Biochemist: The target is the putative HTH-type transcriptional regulator YtcD, possibly a single domain of it: MRRAPEGKWDGMATTTAAEQRAQAKAEYDAFLAVCPSRQLLDRISDKWVTLILCALGSGEPLDQHSGEPLDQHSGEPHGQHSGEPIDQHSGPRPMRYSELSRRLAGVSQKMLTQTLRSLERDGLLTRTATATVPVTVTYELTDLGMSLHETMRGLRAWAETHMDDVLAHRASHEG

The starting minibinder is: SFFASDALSEETRERMRRISREARRLYRDYAARAGGSSSSLRRMWGYFELTLFAALFGDPDIAEAYLRRMAA

Folding the sequences together gives this model.
Amino acid sequence: MRRAPEGKWDGMATTTAAEQRAQAKAEYDAFLAVCPSRQLLDRISDKWVTLILCALGSGEPLDQHSGEPLDQHSGEPHGQHSGEPIDQHSGPRPMRYSELSRRLAGVSQKMLTQTLRSLERDGLLTRTATATVPVTVTYELTDLGMSLHETMRGLRAWAETHMDDVLAHRASHEG
Amino acid sequence: SFFASDALSEETRERMRRISREARRLYRDYAARAGGSSSSLRRMWGYFELTLFAALFGDPDIAEAYLRRMAA
Repeated sequence: MRRAPEGKWDGMATTTAAEQRAQAKAEYDAFLAVCPSRQLLDRISDKWVTLILCALGSGEPLDQHSGEPLDQHSGEPHGQHSGEPIDQHSGPRPMRYSELSRRLAGVSQKMLTQTLRSLERDGLLTRTATATVPVTVTYELTDLGMSLHETMRGLRAWAETHMDDVLAHRASHEG
Repeated sequence: SFFASDALSEETRERMRRISREARRLYRDYAARAGGSSSSLRRMWGYFELTLFAALFGDPDIAEAYLRRMAA
């Protein structure tokens, strides 16, 4: 319910601006919980989300074909201008579940399956089942998934370049 | 701050820095020797990125597993 229009909750008998500030903070915190930027931060803090996006977005899967990846056409060094390697621009390539499991050291099958399902639900990758014998299931980043991987690479690079400085500043202020 | 590395012990942060330095060394050494083999270099890049991301998240055992794949 909204507050009574009379103001007869009698703010004179209740706590003051400090309590009103606490209520405003709680409402702001609830807003942040549904904020798209907050939801993004929660997602990229998941180790396996990040590693799966990296595995699918960082180049060709290992296979028996030793031929040139598609991104080797032309030989243009587009990624070099942005500091990004060309192979991250090879475009989405399907990767079988078993190939992904092998590349992702340390992941349990339960964790891999759950995370892939979550990423599919969010539109960051597609899952394709092909009616072979046995059924072949592959995963591939969407354009949205590729965009997120690129953003995460930038965050990683920033952290590696600058976090020592951040920690040094923190130590000088504390010490 | 925003990154999980802030919650880690000094020992763990030092280990992650060592892993990241070794990964960069291995990649640079491999790239200098590769002589233009783009598919092998791209595979090495994939494990390099996995190593760096695993180290960022403070899981040095997983990061070392990827680093060993670079060294093989």

Structural biologist: All structures and binding effects here are computed predictions, not experimental measurements.

Biochemist: The first variant is E49S. The binder's Glu49, in helix 2, forms salt bridges with target Arg153 and Arg156, hydrogen-bonds to Ser58 and packs against Cys54. What happens?

Structural biologist: Predicted binding is reduced. Ser49 only grazes the target and the salt bridges disappear. A short, neutral side chain presumably cannot replace a carboxylate between arginines.

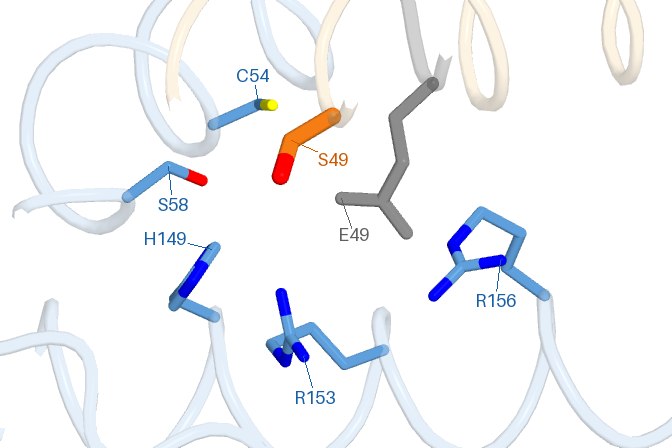
E49S near target Cys54, Ser58, Arg153 and Arg156, with the old side chain gray, the new one orange and target residues blue. Throughout, dashed lines are the polar contacts of just the one model drawn; the text counts only contacts that most of the models share.

Biochemist: What about L56K with Y66S? Binder Leu56 rests on target Arg156, while Tyr66, in helix 3, packs against target Leu104 and Ala105 and hydrogen-bonds to the latter's backbone.

Structural biologist: That is a predicted loss. Lys56 just brushes target Ala159, Ser66 has no lasting contact, and the pose shifts, costing binder Arg69 its backbone hydrogen bonds. Lost packing at either site could be responsible.

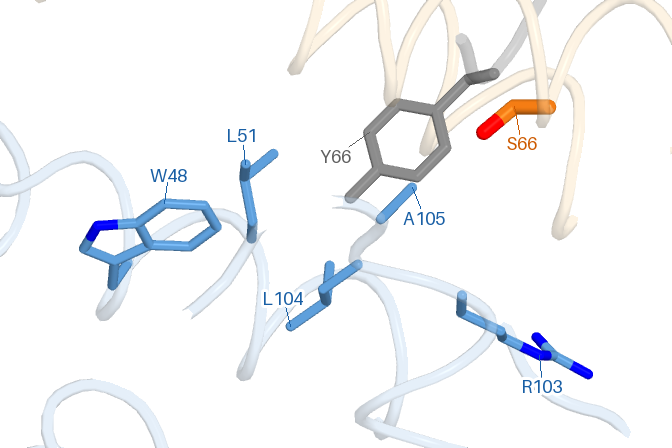
Y66S near target Leu104 and Ala105.

Biochemist: And G46P? Binder Gly46, in helix 2, hardly reaches target Ser58.

Structural biologist: Predicted binding is essentially unchanged, so the starting design remains the running best. Pro46 packs against target Arg103, but binder Trp45 leaves target Asp87, and these effects may cancel.

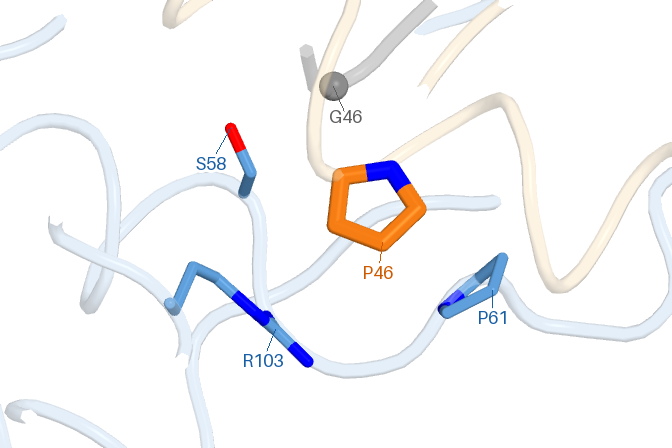
G46P near target Ser58 and Arg103.

Biochemist: How does E49F fare, putting a ring where the binder's glutamate pairs with target Arg153 and Arg156?

Structural biologist: Predicted affinity is much lower, and no reliable pose emerges. Like serine, phenylalanine removes the charge, and its bulk probably suits this polar site even less.

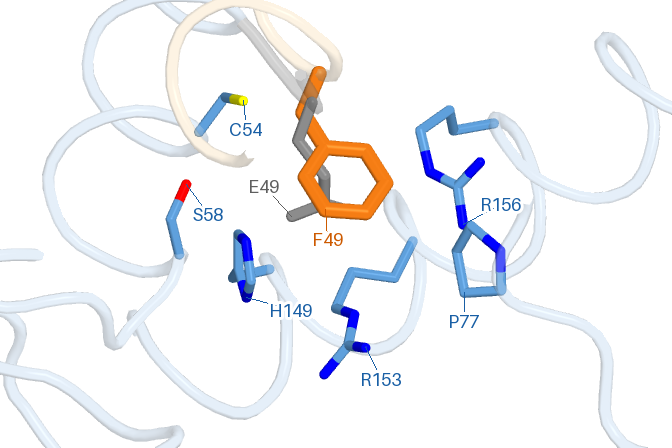
E49F near target Ser58, Arg153 and Arg156.

Biochemist: Next is F57M. Binder Phe57, at the end of helix 2, lies against target Ser45, Asp46, Lys47 and Thr50.

Structural biologist: A predicted gain makes this the running best. Met57 keeps those partners except Asp46, while binder Leu50 picks up target Ala55 and binder Phe53 picks up Arg153. A flexible side chain may let the helix settle more snugly.

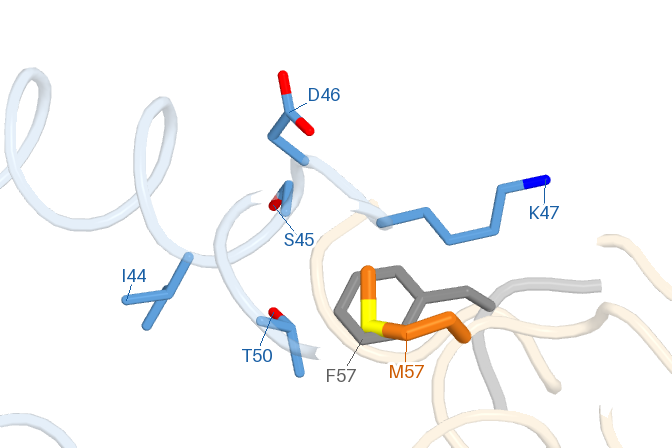
F57M near target Ser45, Asp46, Lys47 and Thr50.

Biochemist: Suppose F53I accompanies M57F, which restores the ring beside target Lys47. Binder Phe53, in helix 2, contacts target Thr50, Cys54, Met152, Arg153 and Arg156.

Structural biologist: The pair is predicted to diminish binding. Ile53 touches target Thr50, Leu51 and Cys54 but misses the helix carrying Met152. That shorter reach may hurt, though Phe57, back against Asp46, also undoes a favorable edit.

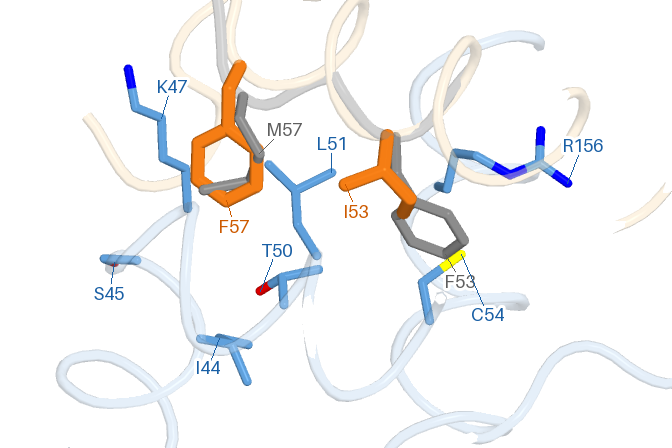
F53I and M57F near target Lys47, Thr50, Leu51 and Cys54.

Biochemist: What about F53Y alone, adding a hydroxyl to the binder ring between target Cys54 and Met152?

Structural biologist: Predicted affinity is lower. Tyr53 keeps most of the packing and hydrogen-bonds to the backbone of target Met152 and Arg153, while binder Tyr66 loses target Leu51. Those bonds may not repay the cost of burying a hydroxyl.

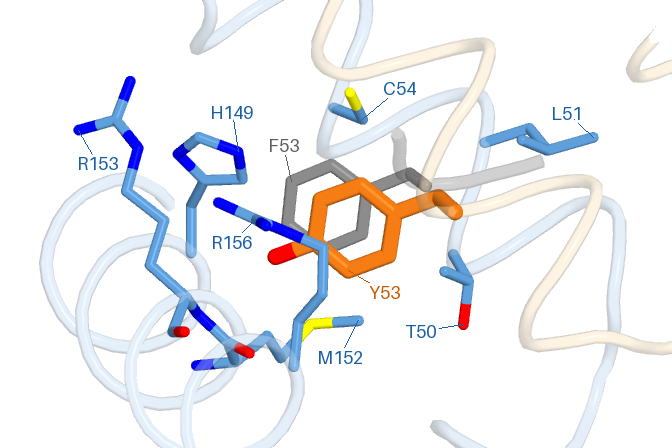
F53Y near target Cys54, Met152, Arg153 and Arg156.

Biochemist: And S38Y with F53L? Binder Ser38, in helix 2, skims target His89, and Phe53 spans from Cys54 to Met152.

Structural biologist: Predicted binding is reduced, and the pose moves. Tyr38 packs on target Ile86 and makes a backbone hydrogen bond to Asp71. Leu53, like isoleucine, gains target Leu51 but loses Met152, Arg153 and Arg156. This fits a need for phenylalanine's reach, although the edits cannot be separated.

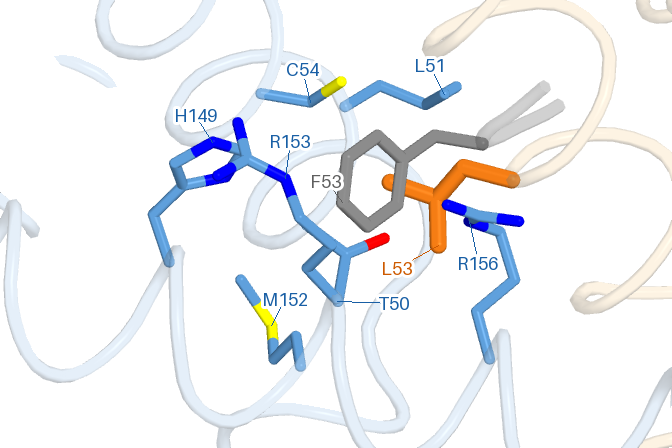
F53L near target Thr50, Leu51, Cys54 and Met152.

Biochemist: What does L41Q do? Binder Leu41, in helix 2, has no persistent target contact.

Structural biologist: Predicted affinity stays about level despite a shifted pose. Gln41 finds no stable partner either, so this position probably contributes little directly.

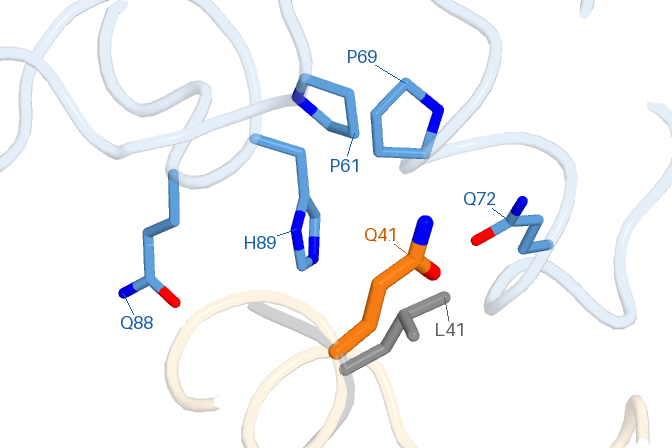
L41Q near target Pro61, Gln88 and His89.

Biochemist: Now Y27S with R42V. Binder Tyr27, in helix 1, sits on target Pro85, and Arg42, in helix 2, touches target Gly59.

Structural biologist: The predicted loss is large, with no trustworthy pose. Serine removes a ring that covers proline, and β-branched valine is a poor helix former. Either could matter.

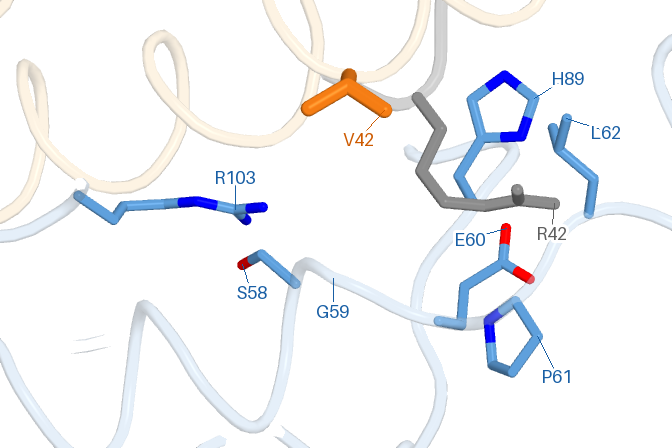
R42V, overlaid on the running best's pose, near target Ser58, Gly59 and Glu60.

Biochemist: What if R42D alone reverses the binder's charge beside target Gly59?

Structural biologist: Predicted binding is about the same. Asp42 lies against target Glu60, Pro61 and His89. Apparently this loop region does not require a positive partner.

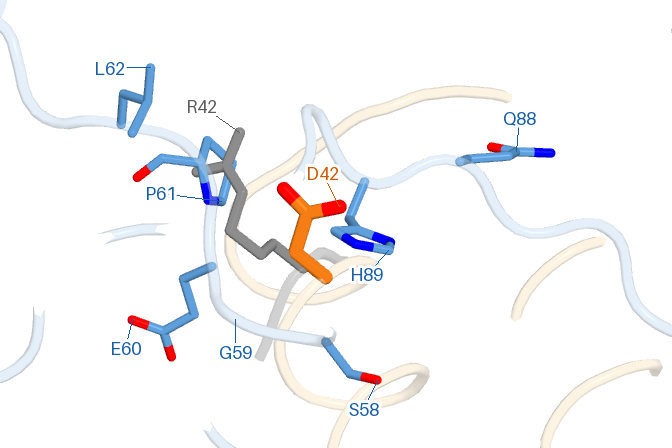
R42D near target Glu60, Pro61 and His89.

Biochemist: How about L41F with L52F, both in helix 2? Binder Leu41 makes no regular contact, and Leu52 leans on target Arg156.

Structural biologist: Together they are predicted to diminish binding sharply. Phe41 still has no partner, while Phe52 touches target Arg156 and Ala159. The pose shifts, separating binder Arg13 from target Leu167 and breaking binder Arg17's salt bridge with Asp164. Added bulk at either position may displace helix 1.

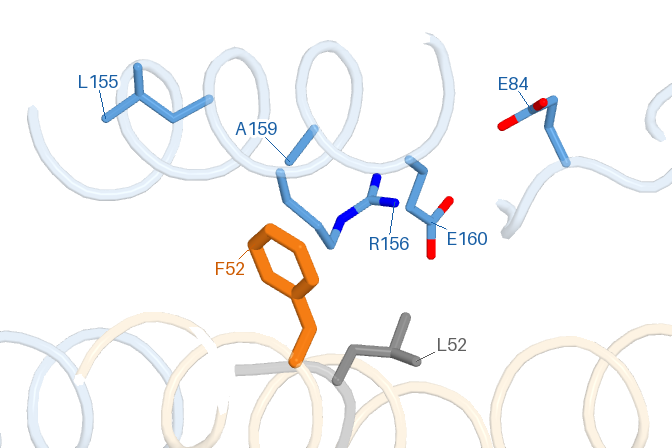
L52F near target Arg156 and Ala159.

Biochemist: And R42L with M57D? Binder Arg42 meets target Gly59, while Met57 nestles against Ser45, Lys47 and Thr50.

Structural biologist: Predicted binding is greatly reduced, with an altered pose. Leu42 scarcely touches the target, and Asp57 retains only Lys47. Since position 42 tolerates aspartate, I suspect the lost methionine packing, though neither edit is isolated.

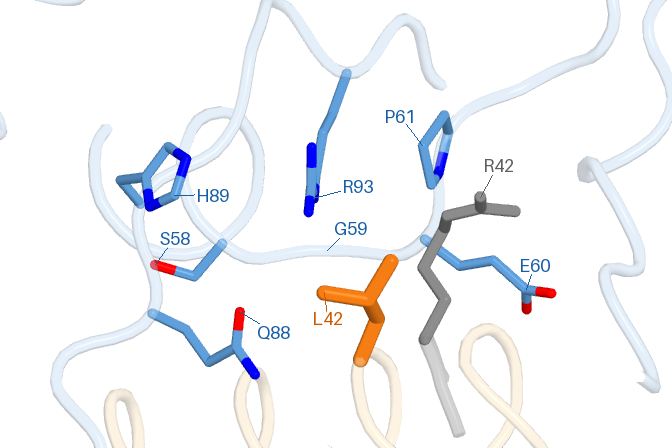
R42L near target Ser58, Gly59 and Pro61.

Biochemist: Consider G36A with Y66R. Binder Gly36 is in a loop without steady target contact. Tyr66 covers target Leu51, Leu104 and Ala105 and hydrogen-bonds to the Ala105 backbone.

Structural biologist: This gives a predicted loss. Ala36 remains unengaged. Arg66 hydrogen-bonds to the backbone of target Arg103 but abandons the nonpolar patch, and binder Arg69 loses its bonds to target Arg102 and Arg103. As with serine, the missing ring is a plausible cause, though both variants carry another edit.

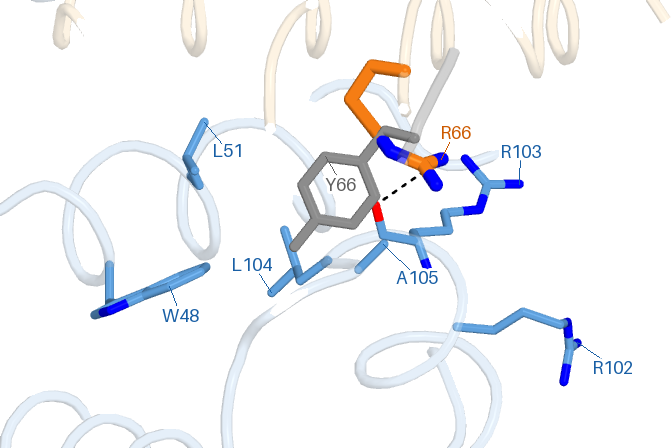
Y66R near target Leu51, Arg103, Leu104 and Ala105.

Biochemist: What of R42A, trimming the binder side chain beside target Gly59 to a methyl?

Structural biologist: There is no appreciable change in predicted binding. Ala42 touches target Glu60, and the long arginine appears dispensable.

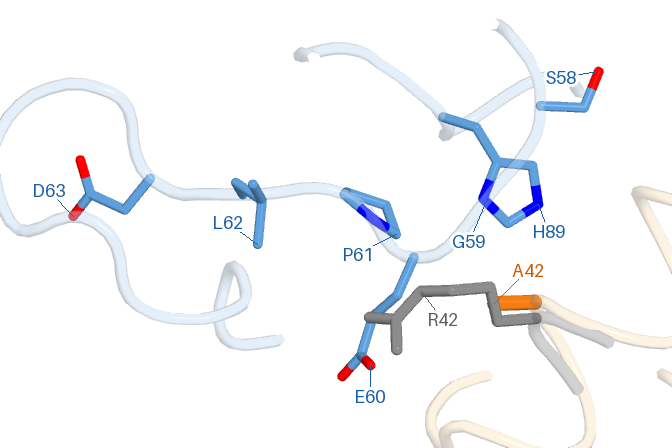
R42A near target Gly59 and Glu60.

Biochemist: Next, G46S with I62L. In the running best, binder Gly46 only brushes target Ser58, and Ile62, in helix 3, grazes target Ala105.

Structural biologist: The pair is predicted to boost binding and becomes the running best. Ser46 packs against and hydrogen-bonds to target Arg103, while Leu62 fits against Lys47, Trp48 and Ala105. The added polar bond and leucine's different branching could each help, so neither gets sole credit.

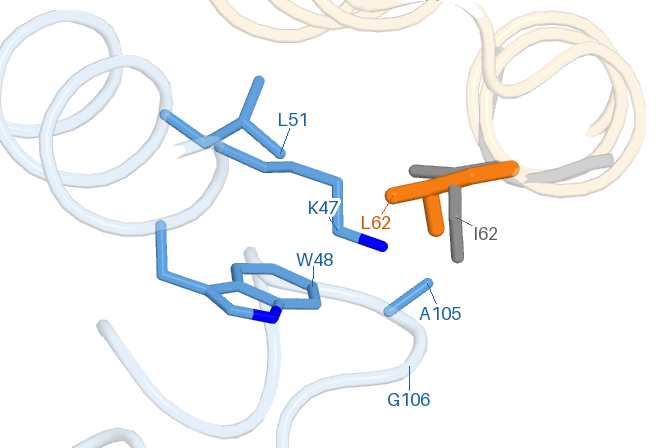
I62L near target Lys47, Trp48 and Ala105.

Biochemist: And F3W with L50I? Binder Phe3, in the N-terminal loop, contacts target Leu155. Leu50, in helix 2, packs against target Leu51, Cys54, Arg103 and Leu104.

Structural biologist: Predicted affinity is far lower. Trp3 loses Leu155 and only skims Ala159, Ile50 trades Leu51 for Ala55, and binder Leu62 leaves target Ala105. Both sites may be sensitive to shape, but their shares are unclear.

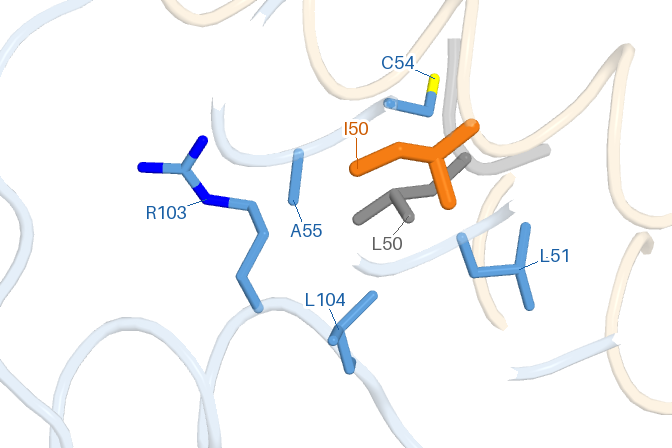
L50I near target Leu51, Cys54, Ala55 and Leu104.

Biochemist: Which design is best overall?

Structural biologist: The one carrying F57M, G46S and I62L, with a confidently modelled interface and much higher predicted affinity than the start: SFFASDALSEETRERMRRISREARRLYRDYAARAGGSSSSLRRMWSYFELTLFAALMGDPDLAEAYLRRMAA

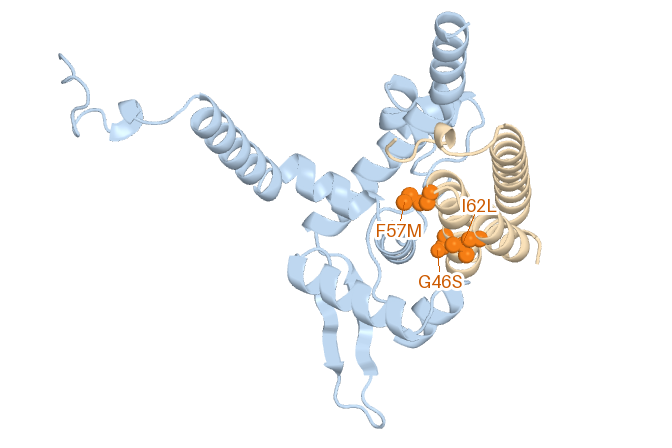
The final complex, with the target pale blue, the binder pale orange and side chains that differ from the start as orange spheres.

Biochemist: So what does this target want from a binder?

Structural biologist: The predictions favor a nonpolar face on helix 2 with matching charge beside it. The clearest preferences are Glu49 against target Arg153 and Arg156, Phe53 reaching from target Cys54 to Met152, and flexible Met57 against target Ser45, Lys47 and Thr50.

Combined edits support, less directly, Ser46 bonding to target Arg103, Leu62 at target Trp48, and Tyr66 over target Leu104 and Ala105. They also favor keeping the binder's leucines at 50, 52 and 56, Phe3 on target Leu155, and Tyr27 on target Pro85. Binder position 41 accepts glutamine, and 42 accepts alanine or aspartate.

The predictions argue against removing the charge at 49 or putting a hydroxyl or a shorter side chain at 53. More tentatively, they disfavor aspartate at 57, losing the ring at 66, and extra bulk at 3 or 52.